# Reshaping a nanobody against a bacterial VOC family protein

The surface this nanobody covers on its target, a bacterial VOC family protein, is a stretch of beta strands bordered by loops. It mixes aromatic rings and small hydrophobic side chains with polar and charged groups.

Target sequence: MACDRIDHIAIPVSDVAQAVSWYRQQFRCAVTYEDATWAMLEFANLRLAFVLPEQHPPHIAFRHPQAATFGPLKTHRDGTRSCYTSDIAGNVIEMLQDEPVN

Starting nanobody: QVQLVESGGGLAQAGGSLRLSCAASGRTFSIKYMAWFRQPPGKEREFVAAGNADFGKTYYADSVKGRFTISRDNAKNTVYLQMNSLKPEDTAVYYCAAIADDDDYGHPPPFYWGQGTQVTVSS

Here is the predicted structure of the unmutated complex.
């Protein structure tokens, strides 16, 4: 059974620079973006974001073959399509349409 | 680029009802998720209810299920929270929040918040 994929995770932090510094000291990862309100770290298997929760919602993005069942999809500049929903506990979920290569 | 303004808060007795409104302005077409949160006295802000972009799906915290209803008007610029069977533990500042999407996937979207409206439920 092939498992589905998580595309990225955004967790809340109180200080972005402090969080980036702590993770970089503990783990081998690349910082692909950082500003005062959010950052993105590239790990071998996953992207991990830090967000100030007052500015950006903490959330998990899943790749889903039928993402449109969760709501109308927004088409982004790079052609990806996703929507926002909640799980049963109220966590913000982004459903990314898993697009075929061809 | 989105502004949210809550209204409709006030005093209620236990068992009573209130209806909160959240009026959105600015780039409202970009809104992809609307929610109500609340902050009880001395506690952290907590989730209450949400609706997806077309309000085809709505979600509720267990503590308010069956008592509260989130809805949106036909213009899609105002979201409501109908609060029935109010309890003293519903006392909180209620905040409206919105996720606006943009053209760049992978960037966390902006999260917009209203100023909050006080709801006080007396026993």
């Amino acid at each position: 059974m092939a498992c589905d994929r998580i595309d990225h995770i955004a967790i809340p932090v109180s200080d972005v620079a402090q969080a980036v510094s702590w993770y970089r000291q503990q783990f081998r990862c690349a910082v692909t973006y950082e500003d005062a309100t959010w950052a993105m770290l590239e790990f071998a298997n996953l992207r991990l974001a830090f967000v100030l929760p007052e500015q950006h919602p903490p959330h998990i993005a899943f790749r889903h073959p039928q993402a449109a069942t969760f709501g109308p999809l927004k088409t982004h500049r790079d052609g990806t399509r996703s929507c926002y929903t909640s799980d049963i506990a109220g966590n913000v979920i982004e459903m990314l349409q898993d697009e075929p290569v061809n | 680029q989105v502004q949210l303004v809550e209204s409709g808060g006030g005093l209620a007795q236990a068992g009573g009802s209130l209806r909160l409104s959240c009026a959105a302005s600015g780039r409202t077409f970009s809104i992809k998720y609307m929610a109500w949160f609340r902050q009880p006295p001395g506690k952290e802000r907590e989730f209450v209810a949400a609706g997806n972009a077309d309000f085809g799906k709505t979600y509720y915290a267990d503590s308010v299920k069956g008592r509260f209803t989130i809805s949106r008007d036909n213009a899609k610029n105002t979201v409501y929270l109908q609060m029935n069977s109010l309890k003293p533990e519903d006392t909180a500042v209620y905040y409206c929040a919105a996720i606006a999407d943009d053209d760049d996937y992978g960037h966390p979207p902006p999260f917009y918040w209203g100023q909050g409206t006080q709801v006080t439920v007396s026993s």

Nothing here is measured: structures and binding outcomes alike are computational predictions. Numbering runs sequentially along each chain, without an antibody scheme. Each round makes replacements in the parent sequence, the best binder so far, within its three binding loops, CDR1 to CDR3.

## Round 1: Tyr33 to Gly, Ala50 to Val, Asp104 to Gln

Predicted affinity falls sharply relative to the parent sequence. Binder Tyr33, in CDR1, normally rests against target Tyr84, Thr85 and Val92 and hydrogen-bonds to Ser86. Binder Ala50 grazes that serine, while Asp104 forms a salt bridge with target Arg77. The variant cannot be placed reliably, so the lost ring and charge are only suspects.

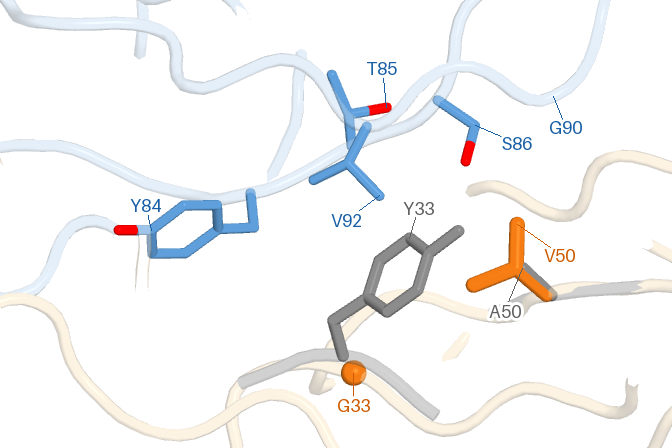
Tyr33 to Gly and Ala50 to Val, overlaid on the parent's pose, with old side chains gray, new ones orange and target residues, including Tyr84 and Ser86, blue. Dashes in these pictures mark polar contacts in a single prediction; the text follows the consensus of the predictions, so the two can differ.

## Round 2: Asp54 to Glu, Asp102 to Glu, Tyr105 to Lys

We'd expect this variant to bind much more weakly than the parent sequence. Beforehand, binder Asp54 touches target Pro72, and binder Asp102 makes little contact. Tyr105, in CDR3, nestles among target Asp7, His8, His76, Thr80 and Leu96. No dependable model emerges to show which replacement hurts.

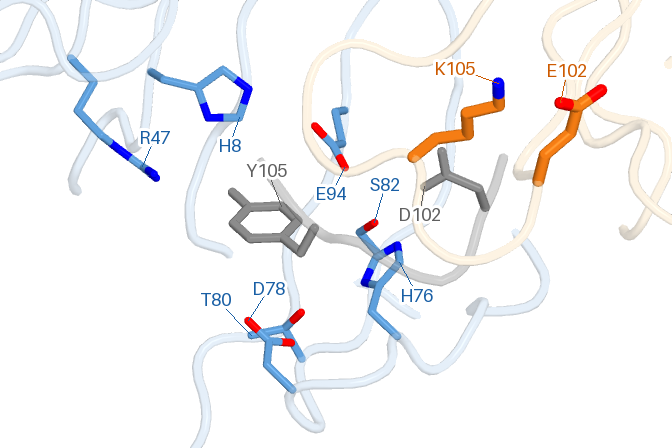
Tyr105 to Lys and Asp102 to Glu, overlaid on the parent's pose, with target His8, His76 and Thr80.

## Round 3: Lys32 to Gln

Modelled binding improves, and Gln32 carries forward. Both versions of this CDR1 residue merely brush target Lys74 and Tyr84, so contacts don't explain the gain. Removing a positive charge near the target's lysine may ease repulsion.

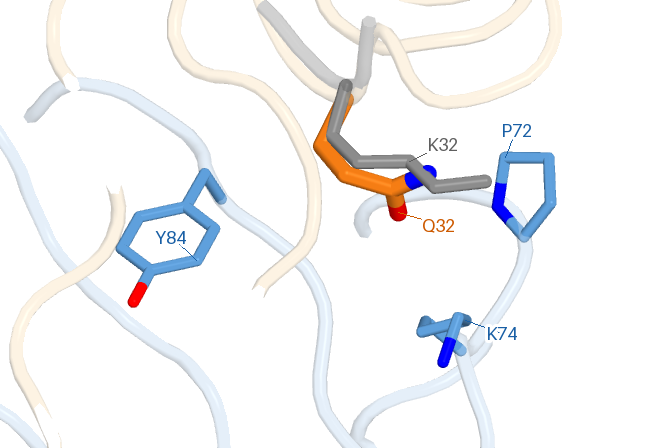
Lys32 to Gln beside target Pro72, Lys74 and Tyr84.

## Round 4: Phe111 to Trp

This variant is predicted to bind less tightly than the parent sequence. The larger CDR3 ring keeps its contacts with target His56 and Pro57, adds packing against Gln55 and Val92, and hydrogen-bonds to the Pro53 backbone. These added contacts leave the decline unexplained.

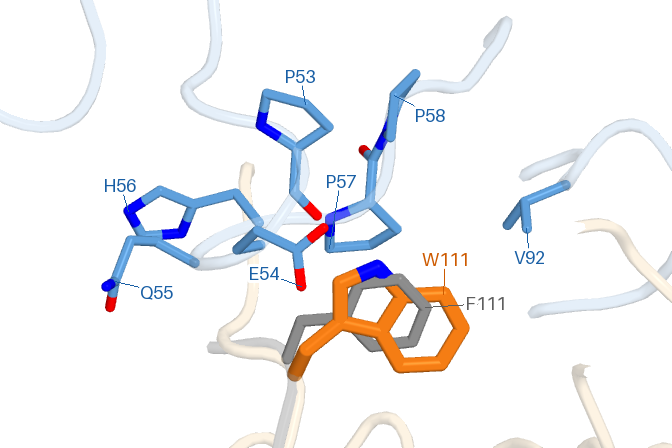
Phe111 to Trp with target Pro53, Gln55, His56, Pro57 and Val92.

## Round 5: Asn52 to Tyr

The variant behaves as a badly compromised binder in the calculations. Asn52, in CDR2, hydrogen-bonds to the backbone of target Phe70. Tyrosine gives up that bond and leans on target Thr85, while binder Tyr33 and Tyr59 lose some packing. The ring may be too bulky here.

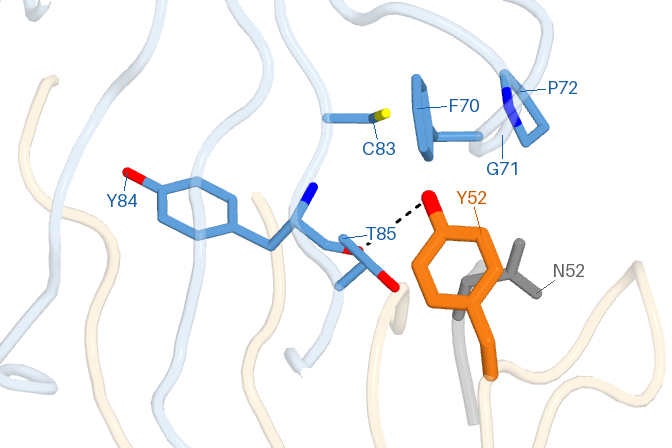
Asn52 to Tyr with target Phe70, Tyr84 and Thr85.

## Round 6: Phe55 to Met, Lys57 to Asn, Phe111 to Trp

Computed affinity rises, and all three replacements join the parent sequence. In CDR2, position 55 has no lasting target contact either way, but Asn57 hydrogen-bonds to target Thr85 and the Ser86 backbone, whereas lysine hardly reached the surface. Binder Trp111 lies along target Glu54 through Pro57. Since tryptophan alone fares worse, the gain probably depends on one or both CDR2 replacements.

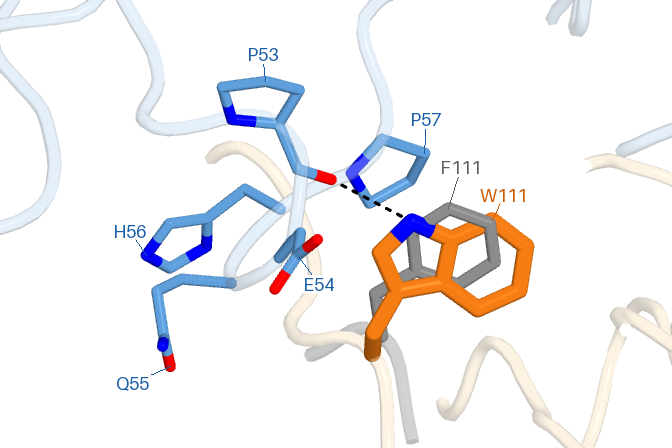
Phe111 to Trp alongside target Pro53 through Pro57.

## Round 7: Pro110 to Asp

Binding is expected to be far weaker than the parent's. Pro110, in CDR3, only skims target Gln55, His56 and Pro57, and the variant has no trustworthy bound structure. A negative charge may be poorly accommodated against this loop.

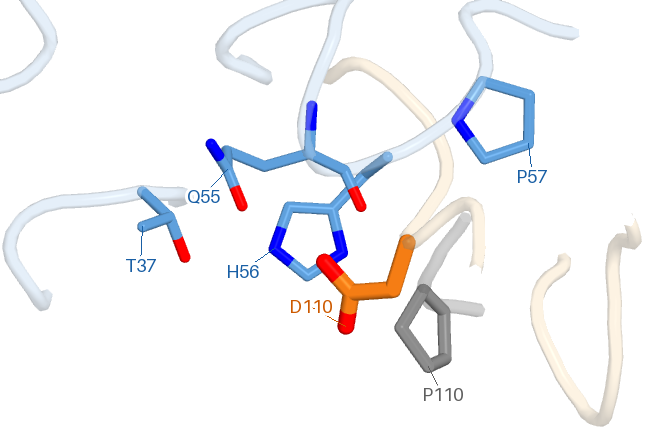
Pro110 to Asp, overlaid on the parent's pose, near target Gln55, His56 and Pro57.

## Round 8: Tyr33 to Ser, Asp54 to Asn, Pro108 to Gly

Predicted binding is severely impaired. Pro108, in CDR3, ordinarily fits against target Trp38, Val51 and His56. Removing both its ring and that of binder Tyr33 plausibly costs more than the modest change beside target Pro72, but the variant's placement is uncertain and the effects are inseparable.

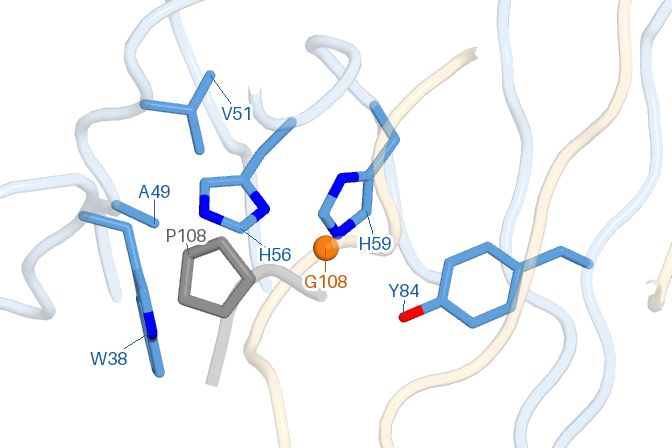
Pro108 to Gly with target Trp38, Val51 and His56.

## Round 9: Asp101 to Pro, Pro108 to Ser, Trp111 to Phe

This CDR3 variant is modelled as binding far less tightly than the parent sequence. Pro101 touches target Lys74 and Tyr84 but lacks aspartate's hydrogen bond to His76. Binder Ser108 loses packing against target Val51 and His56, and binder Phe111 loses it against target Glu54 and Gln55. These losses may add up.

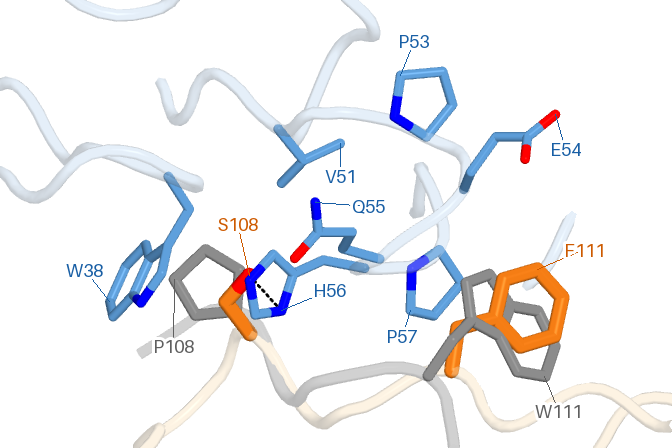
Trp111 to Phe and Pro108 to Ser with target Trp38, Val51 and His56.

## Round 10: Tyr105 to Asn

In the calculations, this binder is roughly equivalent to the parent sequence, which stays. Asparagine retains only the contact with target Thr80, dropping the hydrogen bonds to Asp7 and His8. Meanwhile, binder Gln32 gains a bond to the target's Ser82 backbone. The tyrosine apparently matters less than its many contacts suggest.

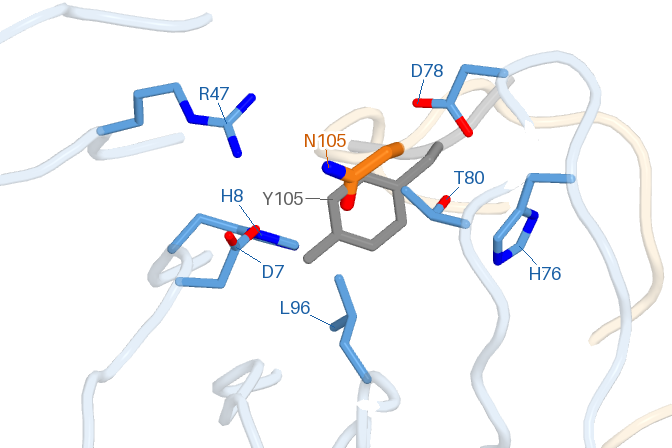
Tyr105 to Asn with target Asp7, His8 and Thr80.

## Round 11: Tyr33 to Leu

Predicted affinity drops steeply from the parent's. Leucine still meets target Tyr84 and Thr85 but misses Val92 and cannot make the side-chain hydrogen bond to Ser86. Binder Asn57 also loses its hydrogen bonds, suggesting that the tyrosine helps position its neighbors.

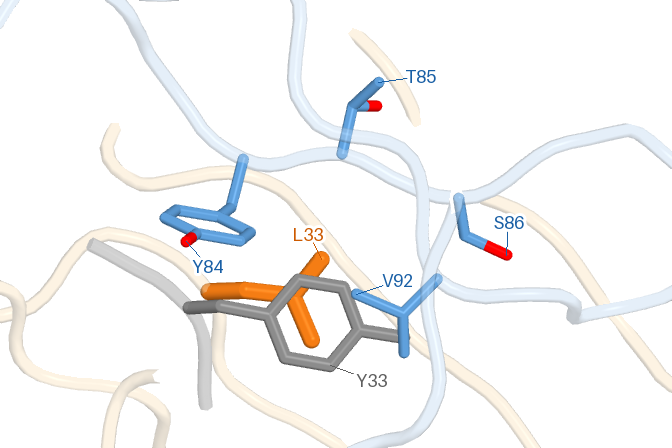
Tyr33 to Leu with target Tyr84, Thr85, Ser86 and Val92.

## Round 12: Tyr33 to Phe, Tyr105 to Trp, Pro108 to Arg

We'd expect much weaker binding than with the parent sequence. Phe33 keeps its packing but lacks the hydroxyl that bonds to target Ser86. Binder Trp105 leaves tyrosine's site for target His56, and binder Arg108 loses proline's packing against target Val51 and His56. Any of the three could contribute.

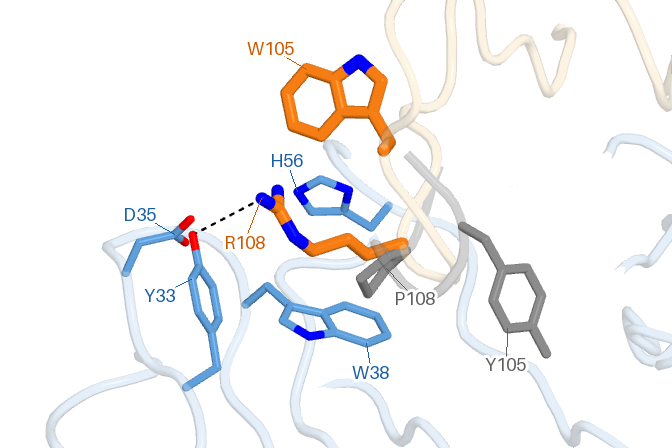
Tyr105 to Trp and Pro108 to Arg, with the parent overlaid on the new pose, near target Asp35, Trp38 and His56.

## Round 13: Asp103 to Ser

Modelled binding is essentially preserved, and the parent sequence stays. This CDR3 position trades a salt bridge to target Lys74 and a backbone hydrogen bond with Arg77 for a backbone bond to His76. Its charge appears dispensable.

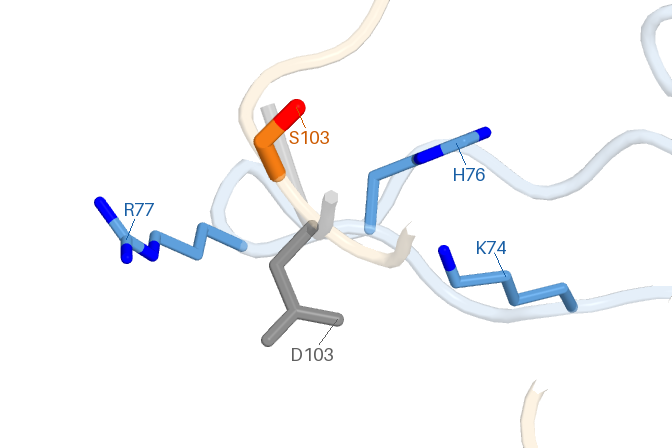
Asp103 to Ser with target Lys74, His76 and Arg77.

## Round 14: Phe29 to Asp, Ala53 to Val, Pro110 to Phe

This variant is predicted to bind more tightly and becomes the parent sequence. Asp29 brings a negative charge in CDR1 just within reach of target Lys74. Binder Val53, like alanine before it, sits against target Pro72, and binder Phe110 turns a glancing contact with target His56 into packing. Charge pairing and added hydrophobic contact could both help, though no replacement is isolated.

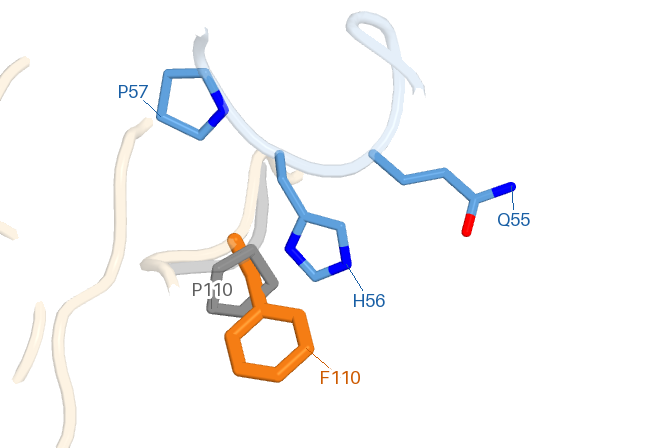
Pro110 to Phe beside target Gln55, His56 and Pro57.

## Round 15: Tyr33 to Phe, Phe110 to Asn, Trp111 to Leu

The calculations describe a heavily compromised binder. Phe33 loses the bond to target Ser86 and the packing against Tyr84 and Val92. Binder Asn110 and Leu111 give up the close fit of both rings around target His56, although a backbone bond to Gln55 survives. Loosening two patches at once is a likely cause.

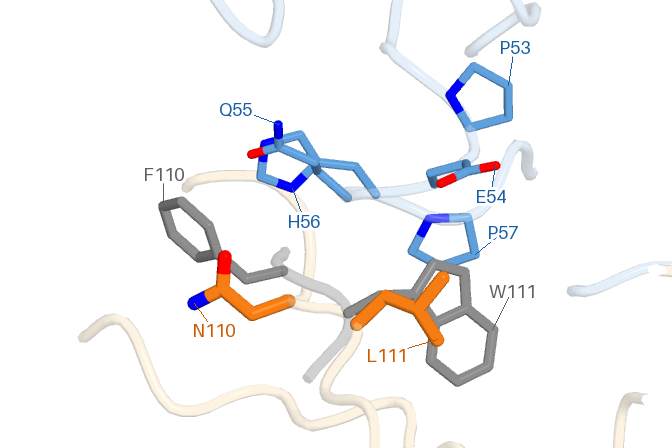
Trp111 to Leu and Phe110 to Asn alongside target Pro53 through Pro57.

## Round 16: Gln32 to Asn, Asn52 to His, Val53 to Ala

Computed affinity decreases greatly relative to the parent sequence. Asn32 exchanges packing on target Lys74 and Tyr84 for contact with Cys83 and a bond to the Tyr84 backbone. Binder His52 keeps the bond to target Phe70 and adds others, while binder Ala53 loses target Pro72. As with tyrosine, a ring at position 52 may displace neighbors, since binder Tyr33 and Tyr59 again shed some contacts, but the other replacements could also be responsible.

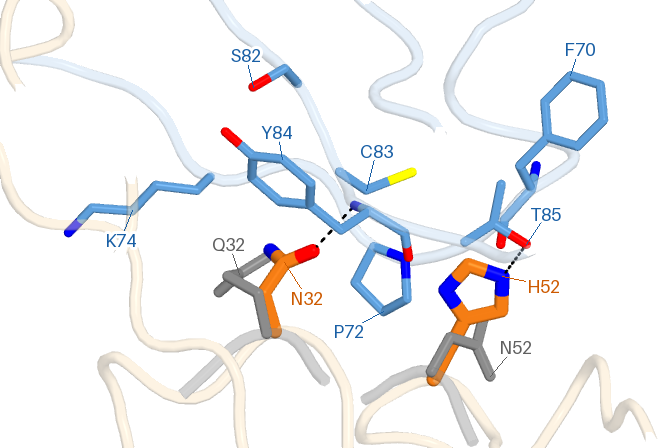
Asn52 to His and Gln32 to Asn with target Phe70, Cys83, Tyr84 and Thr85.

## The resulting design

The best design comes from round 14, with predicted binding far better than the starting nanobody's. It carries Phe29 to Asp, Lys32 to Gln, Ala53 to Val, Phe55 to Met, Lys57 to Asn, Pro110 to Phe and Phe111 to Trp.

Final sequence: QVQLVESGGGLAQAGGSLRLSCAASGRTDSIQYMAWFRQPPGKEREFVAAGNVDMGNTYYADSVKGRFTISRDNAKNTVYLQMNSLKPEDTAVYYCAAIADDDDYGHPPFWYWGQGTQVTVSS

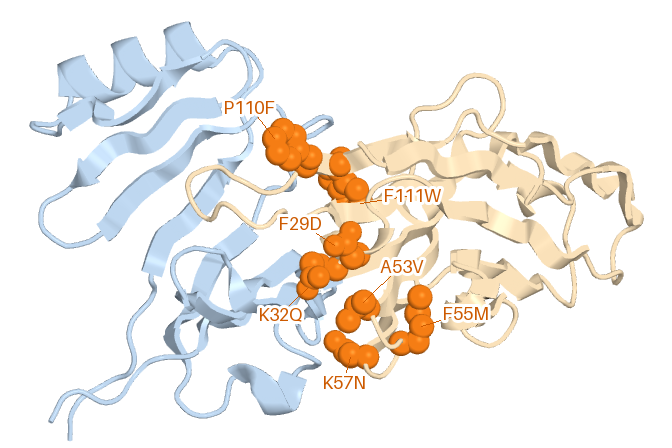
The final complex, with the target pale blue, the binder pale orange and side chains that differ from the start as orange spheres.

## What this target wants from a binder

The predictions favor tyrosine at binder position 33, with its ring against target Tyr84, Thr85 and Val92 and a hydrogen bond to Ser86. Nearby, they favor compact, polar Asn52, and neutral Gln32 over lysine beside target Lys74. Binder Asn57 adds hydrogen bonds, though its benefit appears only in combination.

In CDR3, the favored design lays Pro108, Pro109, Phe110 and Trp111 over the patch formed by target Trp38, Val51, His56 and Pro57. Both aromatic replacements succeed only alongside others, and Pro109 is untested. Binder Tyr105 and Asp103 are more forgiving, accepting asparagine and serine respectively.

The predictions argue most directly against leucine at binder position 33, tyrosine at 52 and aspartate at 110. Every combination that removes Tyr33 or Pro108 also fares poorly, so both are best kept.